A nanobody against Toxin-like protein 14

The starting design is a 119-residue nanobody that rests its third hypervariable loop, CDR3, along a strand of Toxin-like protein 14 from Nephilidae spiders. Every structure and binding outcome described here is computed rather than measured.

Target sequence: MLLSQNECIDEKGDKHAIGEMWNDNPKCEQMQCIPIDDTLYIEGYGCGKIHPPKPCTVVPGRGIKYPDCCPQIDCPNGAIW

Starting nanobody: QVQLVESGGGLVQAGGTLKLSCAASGSTDSIISMAWYRQAPGKQRELVASITSRGSTNYADSVKGRFTISKDNAENTLYLRMNSLKPEDTAVYYCKARALISEILWNYWGQGTQVTVSS

The two are predicted to dock like this:
């Protein structure tokens, strides 16, 4: 079936083809242009916020792109999360 | 935005039971479905069970009859009751939520909770 629109348009006005994936590295997010029932949607992936119990703490992710840039949990001295 | 925090993992002997929890916060009214995934070392992350906001459930064949997914809408908490645990159930278990926010279908993941089943 032909769609009336063959591309997704993101918040910055940039155009993305069906199936295309792209990243917003400062936000640690990944997007994909997908069709659902003949309508195009931007499907987004982002990091969750975490609140680990003591003594575990939240540390920055070590990568640049989603998901490696997502915050991680550091549990010192063999503590279990 | 939606935040997900898993808990309830741990070490358990084969045949045992665990109950995992996933507390959701933020734009929780926008959530249309939630799921549990798991990832064993060296394997791809796989769907374990899912539940829609209307209560429809789906299970991986490997866990049918042993695992039960449920949701407490008042507490915005997703559960996975795992019975008859096997060593092959050992994995990091991740909570996932899908939400429609501002015309974007967002996928949110928790950071996971370790489940270890000893023989």

Residues are numbered sequentially along each chain, without an antibody numbering scheme. In CDR3, Leu105 makes backbone hydrogen bonds with target Ile42 and Gly44, and Asn107 makes another with Gly44, much as neighbouring strands pair in a sheet. The binder's Arg98 forms a salt bridge with target Glu43, while Ile104 and Trp106 supply hydrophobic contacts. Framework residue Gln3 leans on target Lys49.

Should the binder carry Ile101Leu and Asn107Gln, both in CDR3, its affinity is predicted to fall. Ile101 has no consistent target contact, but Asn107 hydrogen-bonds to target Glu43 and Gly44 and lies against Tyr45. Glutamine keeps the amide and extends its reach by one carbon. The variant cannot be placed reliably on the target, so its contacts and the cause of the loss are unknown. The starting design stays.

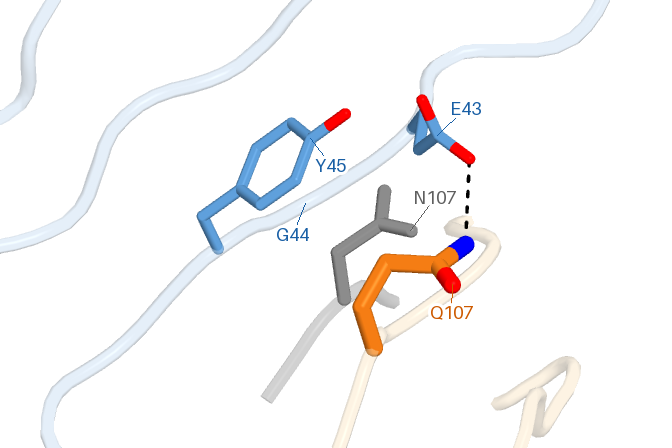
Asn107Gln beside target Glu43, Gly44 and Tyr45, with the old side chain gray, the new one orange and target residues blue. These views use one predicted model apiece and draw its polar contacts as dashes; the discussion ignores those that don't recur across predictions.

The Arg98Lys and Trp106Ile variant is predicted to lose a great deal of affinity. Trp106 spreads its rings over target Glu29, Met31, Gly44 and Tyr45, a surface isoleucine is probably too small to cover. Lysine keeps the charge of Arg98 but lacks its forked hydrogen-bonding tip. No dependable pose emerges, and both mutations are dropped.

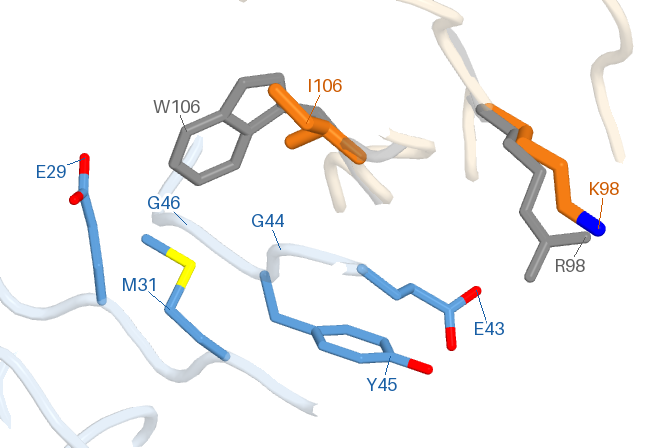
Trp106Ile and Arg98Lys laid onto the earlier pose, near target Glu29, Met31, Glu43 and Tyr45.

If we introduce Arg98Val and Leu105Phe, we expect looser binding. Valine cannot make the salt bridge to target Glu43, and phenylalanine brings a rigid ring to where Leu105 nestles against target Tyr41 and Glu43. With the pose uncertain, either could be responsible. Neither is kept.

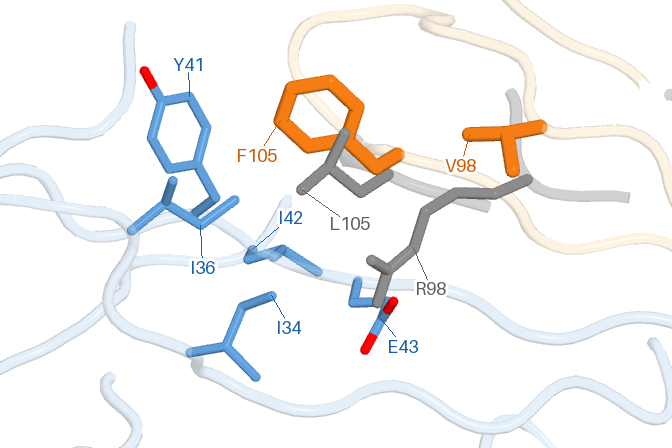
Leu105Phe and Arg98Val among target Ile34, Ile36, Tyr41 and Glu43.

In the next step, Asn107Lys with Tyr108Pro seems to hurt predicted binding badly. Lysine might appear to suit target Glu43, but it gives up the amide of Asn107. Tyr108 has no stable contact, yet proline there could distort the adjoining paired backbone. The binder finds no clear position, and the pair is discarded.

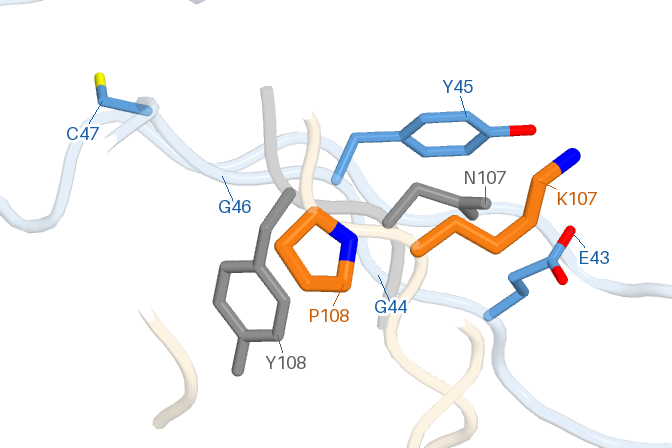
Asn107Lys and Tyr108Pro alongside target residues Glu43 through Cys47.

Carrying Arg98Lys and Asn107Met, the nanobody is predicted to be a much weaker binder than the best design so far. Both polar partners of target Glu43 change at once, and methionine is a poor substitute for a hydrogen-bonding amide. That is a plausible cause, though there is no trustworthy pose to confirm it. Both are set aside.

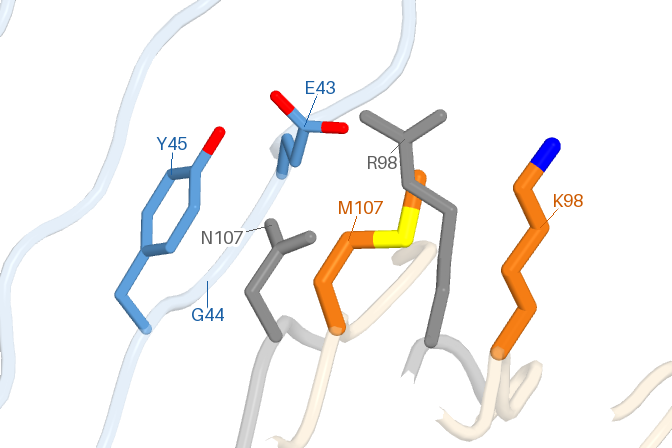
Asn107Met and Arg98Lys with target Glu43, Gly44 and Tyr45.

Should the binder carry Leu105Arg and Asn107His, its computed affinity drops sharply. These positions supply the backbone pairing with the target strand. Arginine puts a charge where leucine meets target Tyr41, and histidine replaces a small amide with a ring. Either might unsettle the pairing. The placement becomes uncertain, and neither survives.

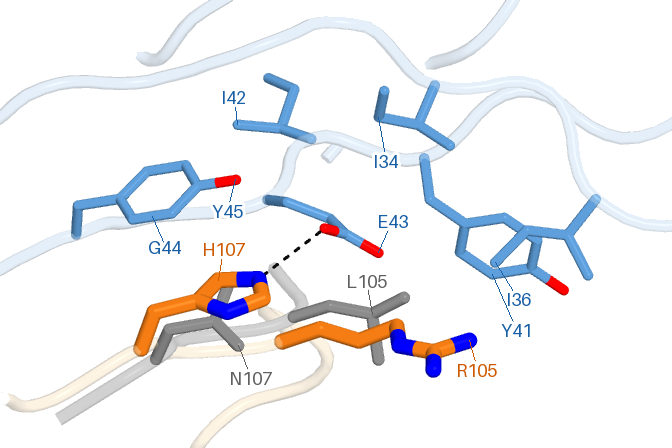
Leu105Arg and Asn107His facing target residues Tyr41 through Tyr45.

The Glu103Gly and Asn107Phe variant is expected to lose much of its affinity. Glu103, in CDR3, only grazes target Ile42, so glycine sacrifices little contact but may loosen the loop. Phenylalanine cannot replace the side-chain hydrogen bond from Asn107 to target Glu43. No convincing complex forms in the model, and both are rejected.

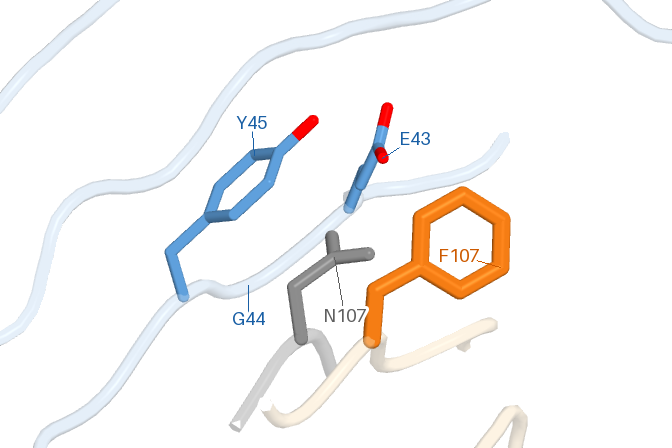
Asn107Phe next to target Glu43, Gly44 and Tyr45.

If we introduce Arg98Pro and Asn107Arg, the prediction is far looser binding. Proline removes the salt bridge and constrains the base of CDR3. An arginine at 107 apparently does not compensate, despite bringing positive charge back near target Glu43. The pose is unresolved, and the starting design remains.

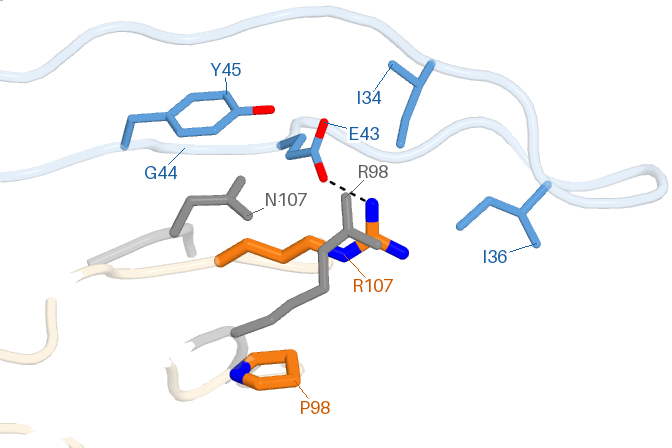
Asn107Arg and Arg98Pro near target Ile34, Ile36, Glu43 and Tyr45.

The pairing of Ile104Phe and Tyr108Leu seems to hurt modelled binding. Ile104 rests against target Ile42, where phenylalanine keeps the hydrophobic character but may be too bulky. Tyr108 has no lasting target contact, though it could support the loop. Without a reliable pose we cannot tell which matters, and both are dropped.

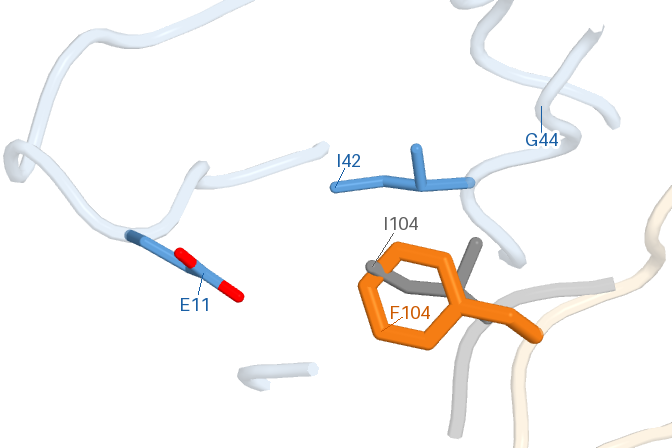
Ile104Phe with target Glu11, Ile42 and Gly44.

Carrying Arg98Lys and Leu105Tyr, the nanobody is probably a weaker binder, by prediction, than the best design so far. Tyrosine may crowd the space leucine fills beside target Tyr41. The pose is again doubtful, and neither mutation is retained. Lys98 has now appeared in three losing variants, but never alone.

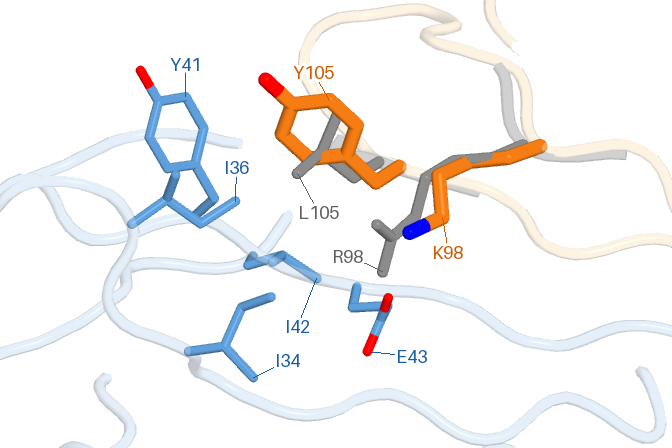
Leu105Tyr and Arg98Lys among target Ile34, Ile36, Tyr41 and Glu43.

Should the binder carry Leu105Asn and Tyr108Lys, its affinity is expected to decline. Asparagine is close to leucine in size but polar, so it presumably makes a poorer neighbour for the ring of target Tyr41. Lysine adds charge at a position without a regular contact. The binder's placement is unclear, and the pair is discarded.

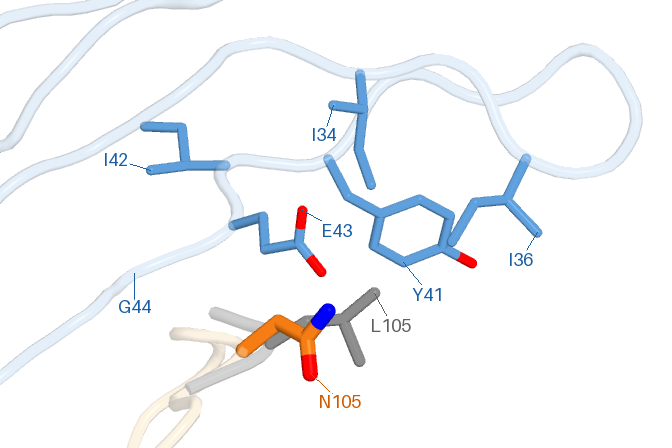
Leu105Asn laid onto the earlier pose, near target Ile34, Ile36 and Tyr41 through Gly44.

The Leu105Ile and Asn107Thr variant is predicted to lose affinity. Both new residues branch near the backbone, which generally suits strands. However, isoleucine presents a different shape to target Tyr41, and threonine may not reach target Glu43. No firm pose is available to test these ideas, and neither is kept.

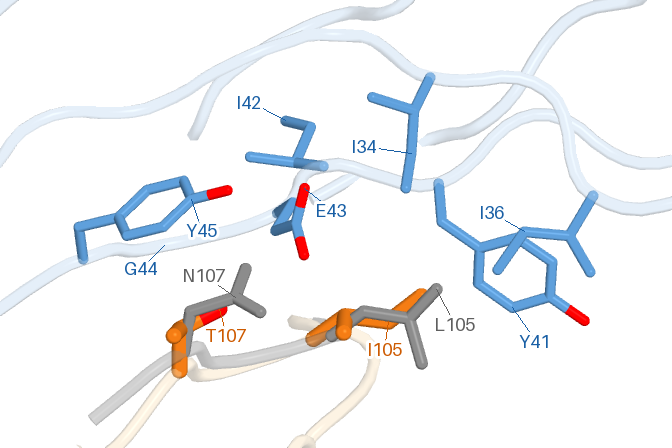
Leu105Ile and Asn107Thr opposite target residues Tyr41 through Tyr45.

If we introduce Ser56Ile, in CDR2, and Asn107Gln, we expect much tighter binding, and this becomes the best design so far. Ser56 had no consistent contact, and Ile56 just brushes target Asp37. Gln107 hydrogen-bonds to target Glu43 and Tyr45, giving up the bonds to Gly44. The whole binder shifts: Ile32 in CDR1 now meets target Ile36 and Tyr41, Thr52 in CDR2 meets Ile36, and Trp106 leaves target Met31. The gain plausibly comes from engaging this hydrophobic patch with two more loops. Asn107Gln also featured in the first step's loss, so its value may depend on the accompanying mutation.

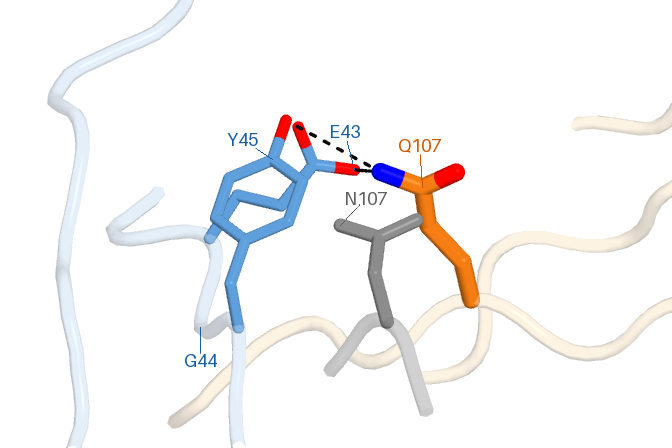
Asn107Gln with target Glu43, Gly44 and Tyr45.

On this new background, Ile101Leu with Ser102Gly seems to help predicted binding, and both are carried forward. Neither CDR3 position holds a target contact before or after, so contacts do not explain the gain. Glycine permits backbone angles that serine disfavors, which might let the loop turn more comfortably.

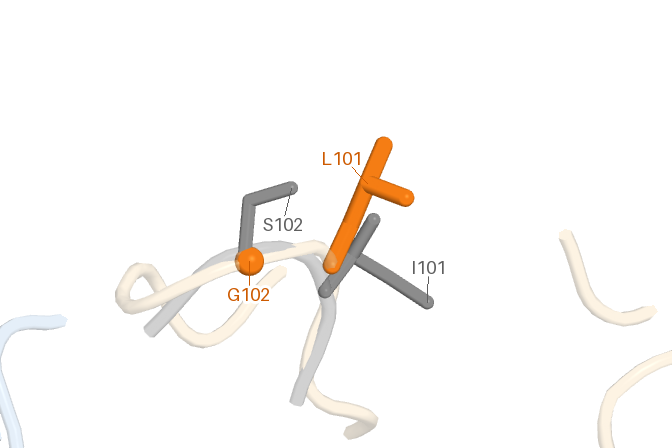
Ile101Leu and Ser102Gly, with no target residue close enough to be drawn.

Carrying Thr52Ser and Ile104Val, the nanobody is predicted to bind about as well as the best design so far, which stays. Each mutation removes a methyl group. Ser52 keeps the hydrogen bond to target Asp37 but loses the snug contact with Ile36 and Asp37. Val104 only skims target Met31, Ile42, Glu43 and Gly44, where Ile104 sat firmly against the first two. The binder's Ile56 settles closer to Asp37, perhaps compensating.

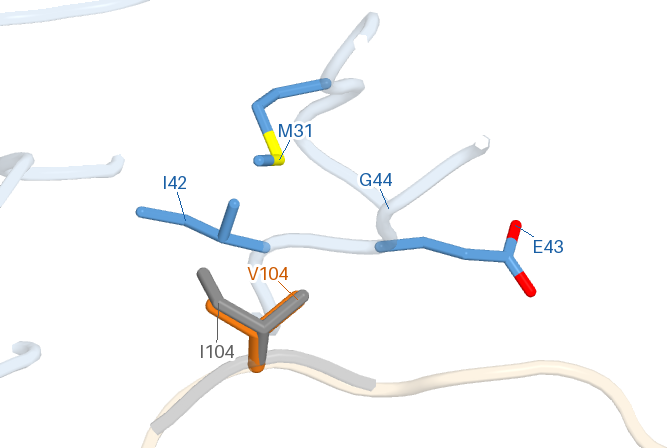
Ile104Val beside target Met31, Ile42, Glu43 and Gly44.

Should the binder carry Thr52Gly and Arg54Tyr, both in CDR2, its predicted affinity falls steeply. Glycine removes the hydroxyl that bonds to target Asp37, which serine preserved. Tyrosine removes the positive charge of Arg54, which lies against the same aspartate. Losing both partners may release this target loop. No credible pose remains, and both are rejected.

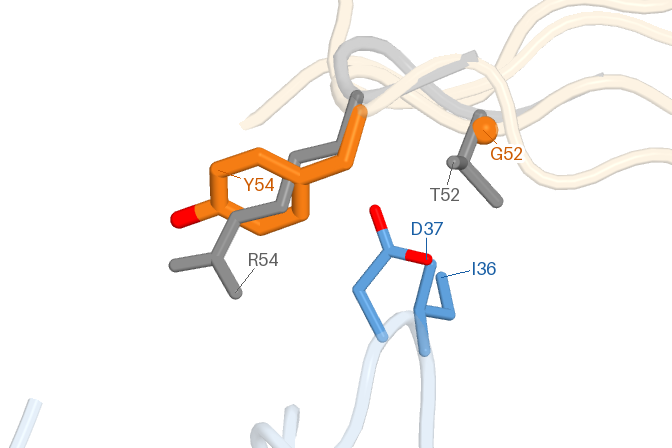
Thr52Gly and Arg54Tyr laid onto the earlier pose, beside target Ile36 and Asp37.

The Ile32Val and Ile56Val variant is expected to keep roughly the same affinity and is not adopted. Val32 still covers target Ile36 and Tyr41, and Val56 still grazes target Asp37, so slightly smaller hydrophobic residues appear sufficient. The binder's Gln107 trades its hydrogen bond to target Tyr45 for one to the Gly44 backbone.

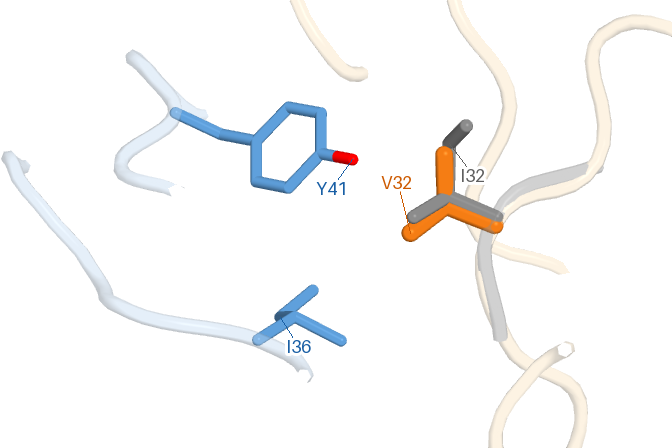
Ile32Val against target Ile36 and Tyr41.

If we introduce Arg98Tyr and Leu100Met, both in CDR3, the prediction is far looser binding. Met100 touches target Tyr41 as Leu100 did. Tyr98 reaches target Ile34 and Ile36 and hydrogen-bonds to Glu43, but the salt bridge is gone, and the binder's Leu105 loses contact with Glu43. The missing charge pair is the likeliest cause, although the mutations are not tested separately. Neither is kept.

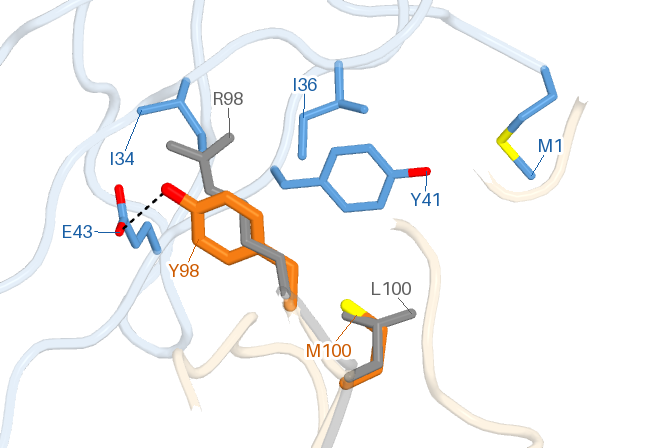
Arg98Tyr and Leu100Met among target Met1, Ile34, Ile36, Tyr41 and Glu43.

The best design overall carries Ser56Ile, Ile101Leu, Ser102Gly and Asn107Gln. It has a confidently modelled interface and is predicted to bind far better than the start.

Final sequence: QVQLVESGGGLVQAGGTLKLSCAASGSTDSIISMAWYRQAPGKQRELVASITSRGITNYADSVKGRFTISKDNAENTLYLRMNSLKPEDTAVYYCKARALLGEILWQYWGQGTQVTVSS

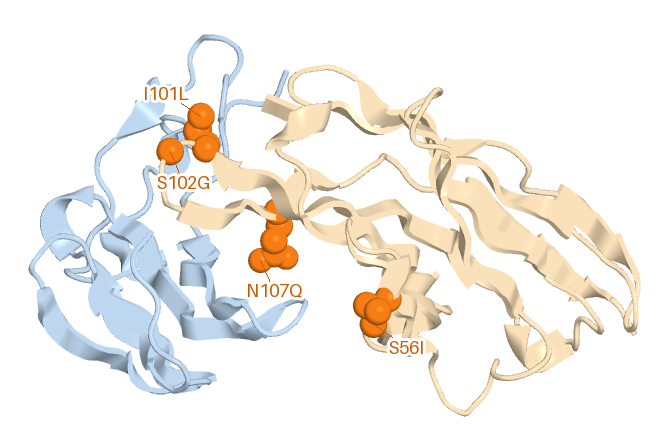
The final complex, with the target pale blue, the binder pale orange and side chains that differ from the start as orange spheres.

Against this target, the predictions favor a CDR3 that pairs its backbone with target Ile42 and Gly44. They favor leucine at binder position 105 against target Tyr41, tryptophan at 106 over target Glu29, Gly44 and Tyr45, and arginine at 98 to meet target Glu43. Position 107 does best with an amide, which in the final design is a glutamine lying against Glu43 and hydrogen-bonding to Tyr45.

Around this core, the predictions favor aliphatic side chains at binder position 32 for target Ile36 and Tyr41, at 100 for Tyr41, and at 104 for Met31 and Ile42. Target Asp37 is served by a small hydroxyl residue at 52, with Arg54 alongside. Valine appears tolerated at 32, 56 and 104. The changes to avoid are replacing Arg98, Leu105 or Trp106, abandoning the amide at 107, and stripping Asp37 of both partners. Because every step changes two residues, these preferences are inferences from pairs.